# Designing a nanobody against a bacterial lysozyme inhibitor domain

The target is a C-type lysozyme inhibitor domain-containing protein from Alphaproteobacteria. The nanobody's site on it spans several strands and their adjoining loops.

Target sequence: MSGFAAVALMLGLGLPAAANAEGARIVFDCTGADGTITRFVVAPVETDATGKGPIRVIFSGKTYDGVAASNRGPFQFGTEAEHFALLIEGEADGGGLKAQLHHATATASTLTPFTCETDI

Starting nanobody: EVQLVESGGGLVQAGGSLGLSCSASGLIFSSSSFGWYRQAPGKQREFVARIGRAGSTIYADTVKGRFTISRDNAKNTVYLQMNSLKPEDTAVYYCSSLDRGSDEYWGQGTLVTVSS

Folding the sequences together gives this model.
């Protein structure tokens, strides 16, 4: 464990001490139609045993406040002016996850399909 | 320094098979995901296949059922088995990696030519 001041030893996850503040993160590596990988980091804030509740999402170099419906989503995040929802639609043939990112503003709404891998 | 080195390219007849390898060094292989991409003359680079650190796989529709990506963590090597090759599969094939810090690395490519 490089670069941490305290040990999160009791859970056996090998994470740095910051894991206590954020809980267990879920990382989605999502591949779009052009093969570009987009990473979503979902960090629980106050979630229940099913993963429902307030979250933070790191996406495109920004951190957003959000809400999860479960540890398998949907994950909603963004601002009043710019809303995102990461929707898990099921399993793809290779063991990956079929997903869509809904991106909505006052003037536009798009759905971007992804196939995602997660690190759990 | 991270290095990805592709090998196994060559000339093959349509309907044939060819296996590619990507040898990786300078990274933590087991915590990285890997992909294959290809670029045909005059075209943009396109996605072929990707394998996650836990072994999940994703394929482009154009290769699904014909190509298989795999990884051997003990050998730090990613493979692309290409079966039922078509002339349209002619391209330079590139190996790519994504590490835990979101850094992306690319190999120099290996040429696959599929003759009719």

Residues are numbered sequentially along each chain, not by an antibody scheme. All structures and binding effects here are predictions rather than measurements, and may be mistaken.

At the start, the nanobody's CDR2 loop rests R50 on target I37, R53 on target D119, S56 on target G95, and I58 on target T115 and E117, while its T57 shares a backbone hydrogen bond with target G94. In CDR3, L98 lies against target I37, and R100 and S102 hydrogen-bond to target R39. Framework F47 covers target T31 and G35.

Each design mutates the current lead, meaning the best nanobody so far.

## Design 1: I58R

I58 in CDR2 lies against target T115 and E117. What happens when it becomes a long, charged arginine?

The mutation is predicted to impair binding severely and is dropped. No reliable placement of the nanobody emerges, so new contacts cannot be read. Arginine may be too large or too polar here, despite the acidic target E117 nearby.

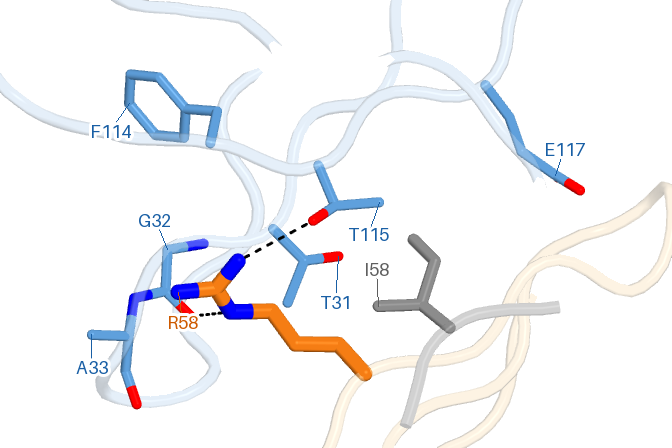
I58R near target T31, T115 and E117, with the old side chain gray, the new one orange and target residues blue. Throughout, dashed lines are the polar contacts of just the one model drawn; some don't hold up in repeat predictions, and the text doesn't count them.

## Design 2: R50H

R50 in CDR2 leans on target I37. How does a shorter histidine fare?

Predicted binding is about the same, so R50 stays. Histidine touches target I37 and T31 and hydrogen-bonds to the latter. Other contacts appear elsewhere, but nanobody S102 loses its bond to target R39, so gains and losses may cancel.

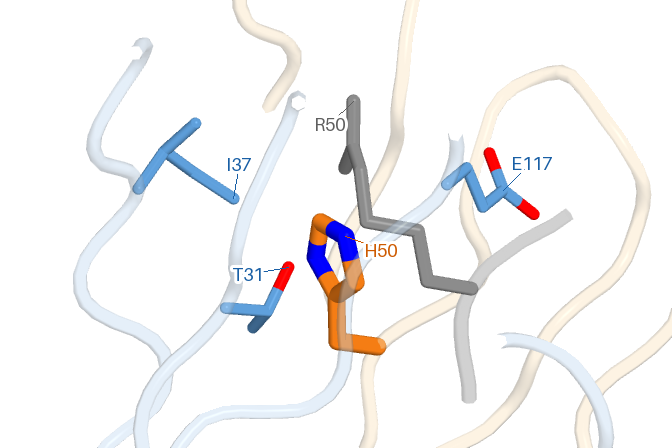
R50H beside target T31, I37 and E117.

## Design 3: A54R

A54 in CDR2 has no consistent contact with the target. What does arginine do here?

It is expected to help, and this design becomes the current lead. The R54 backbone hydrogen-bonds to target E117, while its side chain lies on target D119 and bonds to the backbone of target T118, D119 and I120. Arginine's reach and hydrogen-bond donors probably suit this acidic end of the target chain.

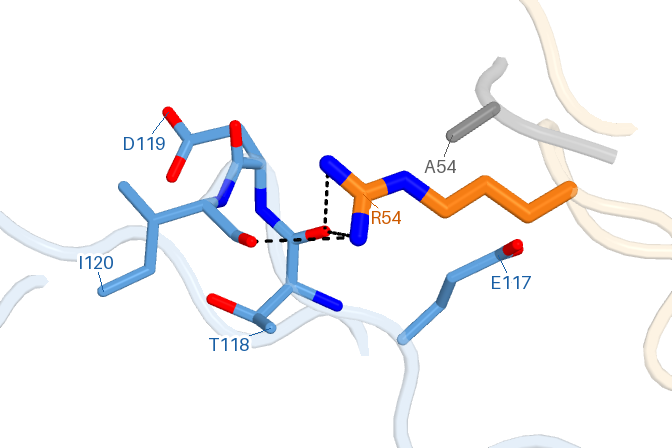
A54R with target E117, T118, D119 and I120.

## Design 4: D99N

D99 in CDR3 bonds to target R39 through its backbone. Does swapping in neutral asparagine matter?

Little change in binding is predicted, and D99 is retained. Asparagine makes the same bond, which presumably needs no side-chain charge.

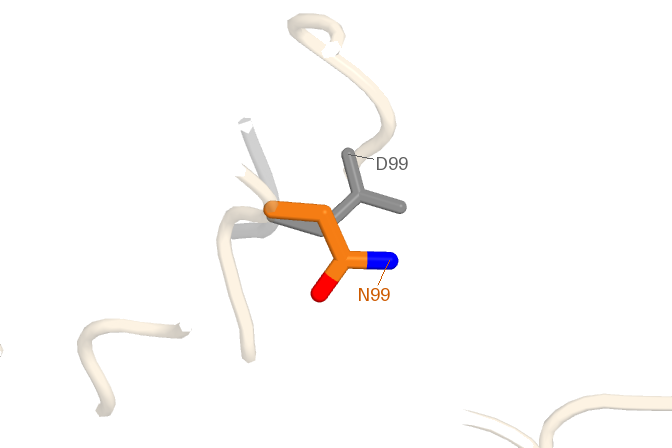
D99N, with no target residue near enough to draw.

## Design 5: G52D

G52 in CDR2 only grazes target E117. What follows from giving it an aspartate side chain?

This is predicted to destabilize the complex greatly, so glycine stays. The model settles on no dependable binding arrangement. Repulsion from target E117 or crowding of the loop could be responsible.

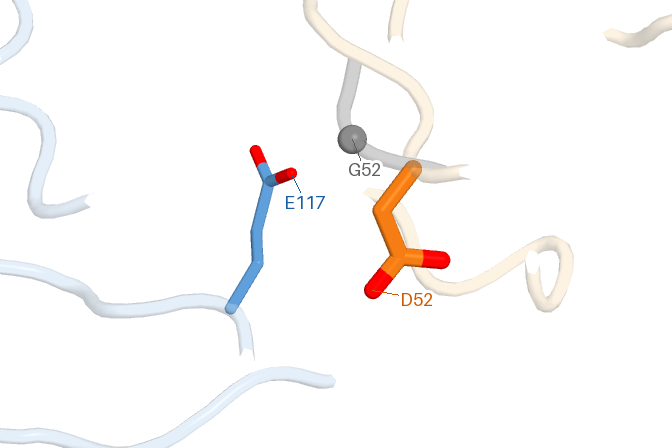
G52D next to target E117.

## Design 6: I58G

In the current lead, I58 rests on target T31. What if its side chain is removed?

The mutation is expected to hurt badly and is discarded. As with arginine, the nanobody cannot be placed with confidence. Glycine probably removes needed packing and may loosen the backbone.

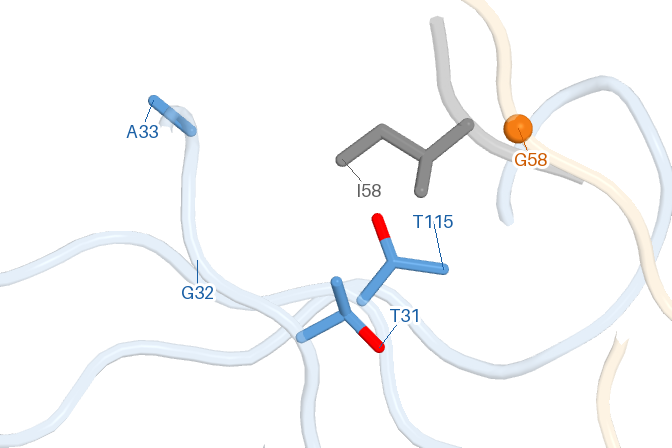
I58G with target T31, G32, A33 and T115.

## Design 7: S102G

S102 in CDR3 hydrogen-bonds to target R39. How does glycine compare?

It is predicted to improve binding and joins the current lead. G102 only brushes target R39, while nanobody R53 gains a salt bridge to target D119. A more flexible CDR3 may let the nanobody settle differently, though the local contacts alone do not explain the gain.

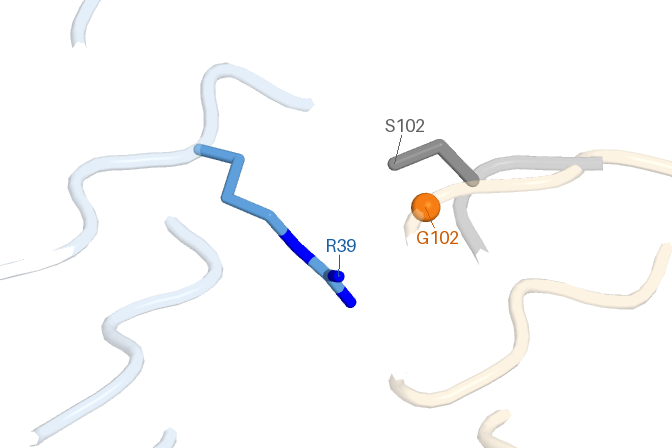
S102G beside target R39.

## Design 8: I58T

I58 now sits against target T31 and T115. What is the effect of threonine, also branched but smaller and polar?

Binding is predicted to be impaired, though less than with arginine or glycine, and isoleucine stays. T58 touches target T31 but loses target T115, even as nanobody residues 54 to 56 add contacts with target E117. This spot seems to prefer a nonpolar side chain spanning both target threonines.

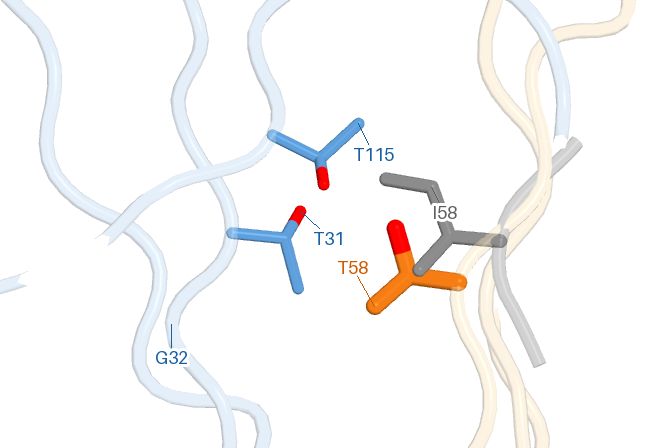
I58T with target T31, G32 and T115.

## Design 9: L98Y

L98 in CDR3 contacts target I37. What comes of a larger, aromatic tyrosine?

The mutation is predicted to stabilize the complex and is carried forward. Y98 keeps target I37 and also reaches target D29 and R39. Its broad ring likely covers the strand surface better, outweighing a lost salt bridge between nanobody R100 and target D119.

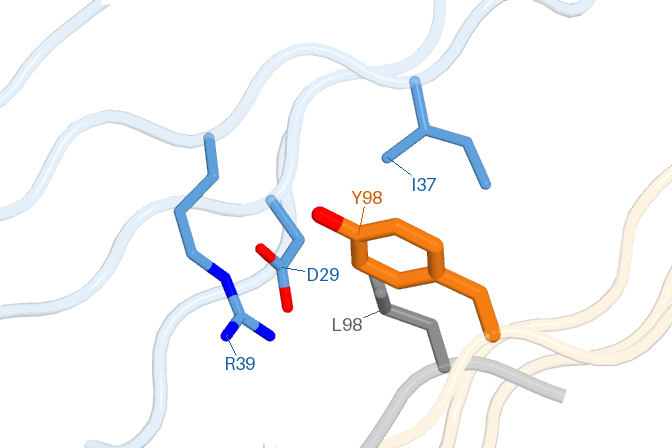
L98Y with target D29, I37 and R39.

## Design 10: G101E

G101 in CDR3 makes glancing contact with target R39. Does an oppositely charged glutamate change anything?

The expected effect is negligible, and the mutation is not kept. E101 also just skims target R39, with no salt bridge, which may be why the charge adds nothing.

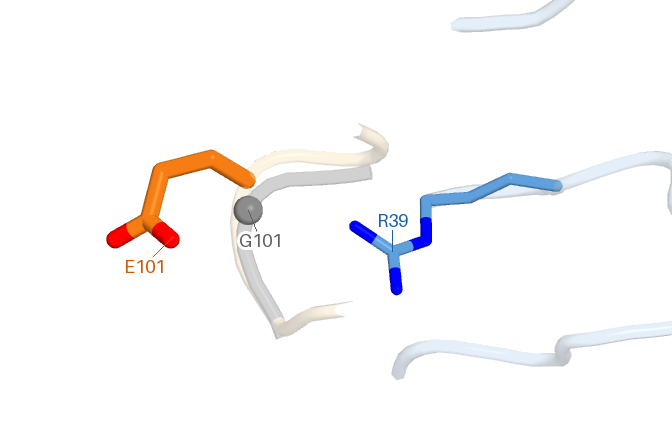
G101E near target R39.

## Design 11: D103N

D103 in CDR3 has no lasting target contact. What happens when asparagine removes its charge?

Predicted binding holds level, leaving the current lead unchanged. N103 is likewise unengaged. Elsewhere, nanobody R100 regains its salt bridge to target D119 and nanobody R54 loses its bond to the target T118 backbone, perhaps an even trade.

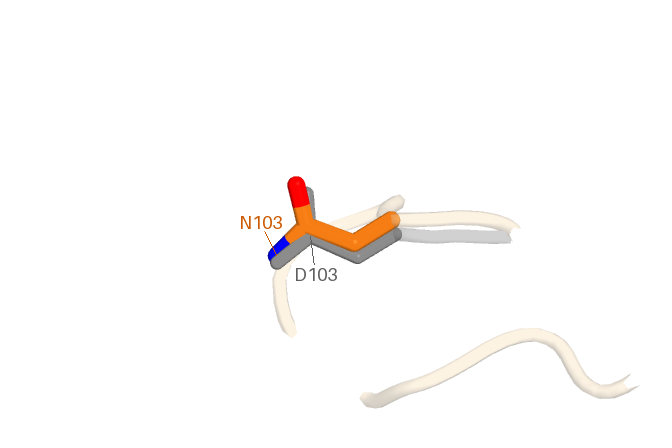
D103N, with no target residue within drawing range.

## Design 12: I58V and G101S

I58 contacts target T31 and T115, and G101 grazes target R39. How do valine and serine fare together in their places?

The pair is predicted to improve binding, and both enter the current lead. V58 keeps both target threonines, S101 still only grazes target R39, and the nanobody's G55 backbone gains a bond to target E117. Valine, shaped like threonine but nonpolar, may preserve packing while letting CDR2 sit closer. Neither mutation is tested alone, however, so neither can take the credit.

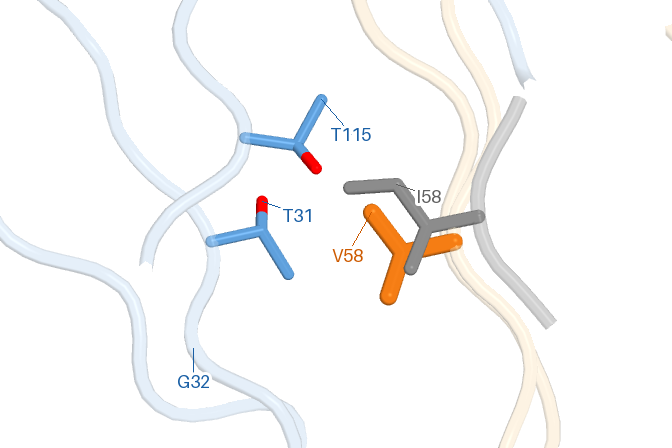
I58V with target T31, G32 and T115.

## Design 13: R54S

R54 lies along target E117 and D119, bonding to target E117 and the target T118 backbone. What does a small serine do instead?

It is expected to hurt, so arginine remains. S54 bonds to target E117 through both backbone and side chain but no longer reaches target T118 or D119. Nanobody G55 and S56 also lose their backbone bonds to target E117, suggesting that arginine helps hold the whole turn in place.

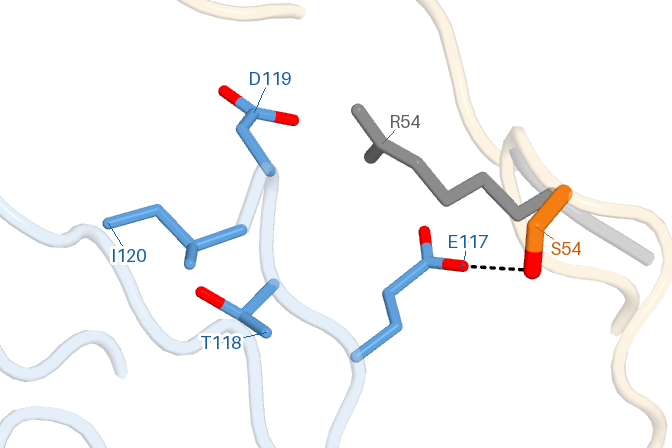
R54S with target E117, T118, D119 and I120.

## Design 14: R100G

R100 in CDR3 uses its backbone to bond to target R39. What if it is cut down to glycine?

The complex is predicted to be about as stable, and R100 stays. The bond survives in G100, so the arginine side chain appears to contribute little.

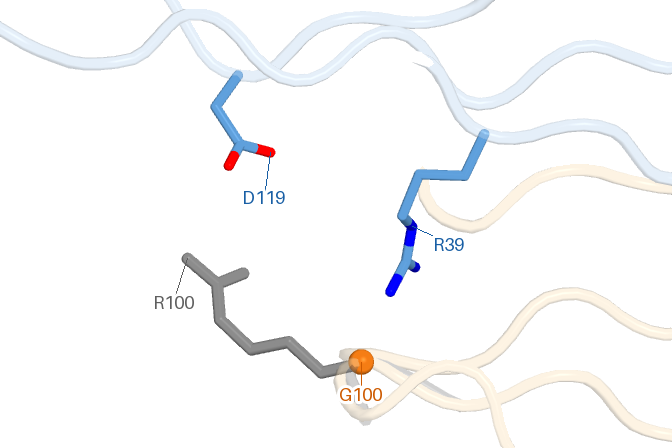
R100G near target R39 and D119.

## Design 15: S56A

S56 in CDR2 touches target G95 and E117, bonding to the latter through backbone and hydroxyl. How does alanine, which lacks the hydroxyl, compare?

No clear difference in binding is expected, and serine is retained. A56 keeps the packing and the backbone bond, so the hydroxyl seems dispensable.

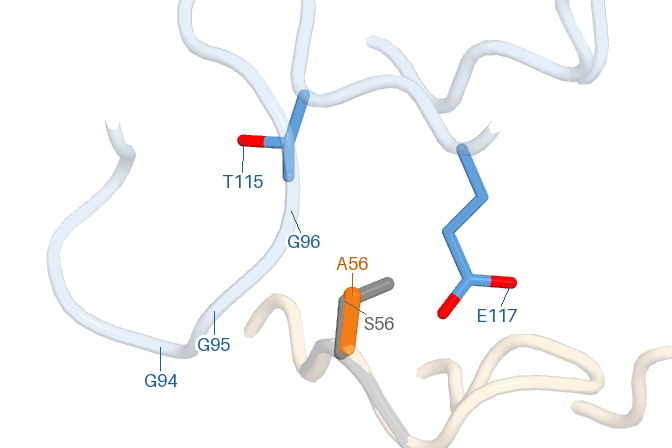
S56A with target G94, G95, G96, T115 and E117.

## Design 16: R53K

R53 in CDR2 forms salt bridges with target D29 and D119 and a backbone bond to target E117, but sits near the positive target R39. What changes with lysine?

Binding is predicted to stay much the same, and the mutation is set aside. K53 keeps the links to target E117 and D119. Losing the target D29 bridge may be offset by less repulsion from target R39.

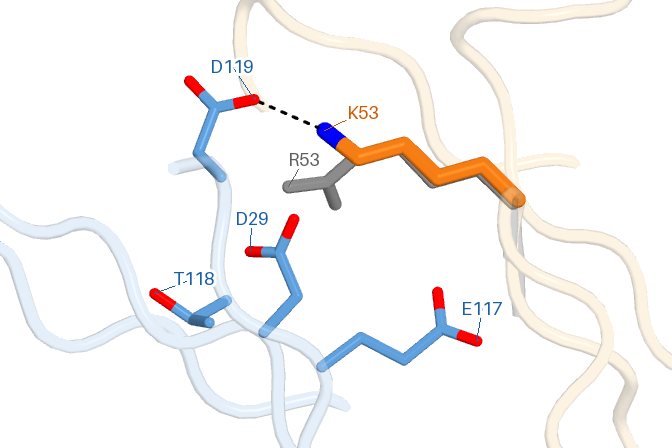
R53K with target D29, E117, T118 and D119.

## Design 17: E104L

E104 in CDR3 lightly brushes target I37. What does a hydrophobic leucine do there?

It is predicted to destabilize the complex, so glutamate stays. L104 makes the same marginal contact with target I37, and the contacts do not explain the loss.

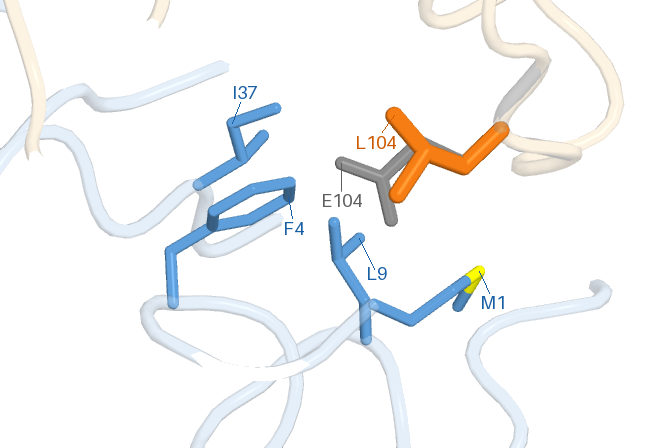
E104L, with the old nanobody laid onto the new pose, alongside target M1, F4, L9 and I37.

## Which design comes out ahead?

Design 12 is the overall best. It carries A54R, I58V, L98Y, G101S and S102G, which together are predicted to improve binding greatly over the start, and its interface is modelled with confidence.

Final nanobody: EVQLVESGGGLVQAGGSLGLSCSASGLIFSSSSFGWYRQAPGKQREFVARIGRRGSTVYADTVKGRFTISRDNAKNTVYLQMNSLKPEDTAVYYCSSYDRSGDEYWGQGTLVTVSS

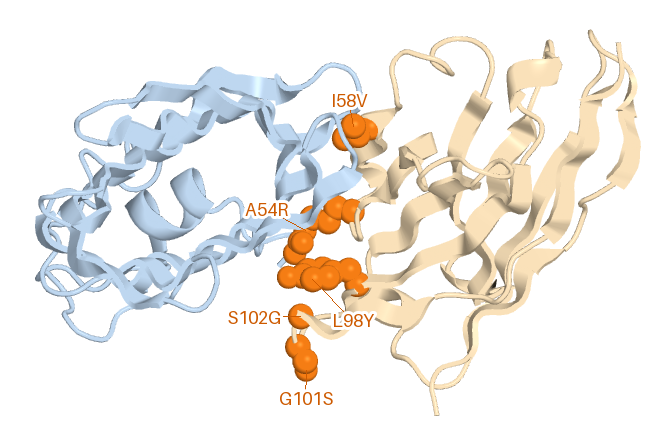
The final complex, with the target pale blue, the nanobody pale orange and side chains that differ from the start as orange spheres.

## What does this target want from a binder?

The predictions favor a CDR2 that grips the target's acidic chain end. The backbone of nanobody residues 53 to 56 bonds to target E117. Position 53 pairs with target D119 as either arginine or lysine, while position 54 does better with arginine than with alanine or serine.

They also favor close packing on the strands. Nanobody position 58 suits a branched, nonpolar valine or isoleucine against target T31 and T115, and position 98 prefers tyrosine to leucine over target I37 and R39. Framework Y37 and F47 cover the area around target G35, nanobody R50 rests on target T31 and I37, and nanobody T57 bonds to target G94.

CDR3 positions 99 and 100 hold target R39 through their backbone and tolerate the mutations tried, and position 102 prefers glycine to serine. In the nanobody, the predictions argue most strongly against aspartate at 52 and arginine or glycine at 58, and also against threonine at 58, serine at 54 and leucine at 104.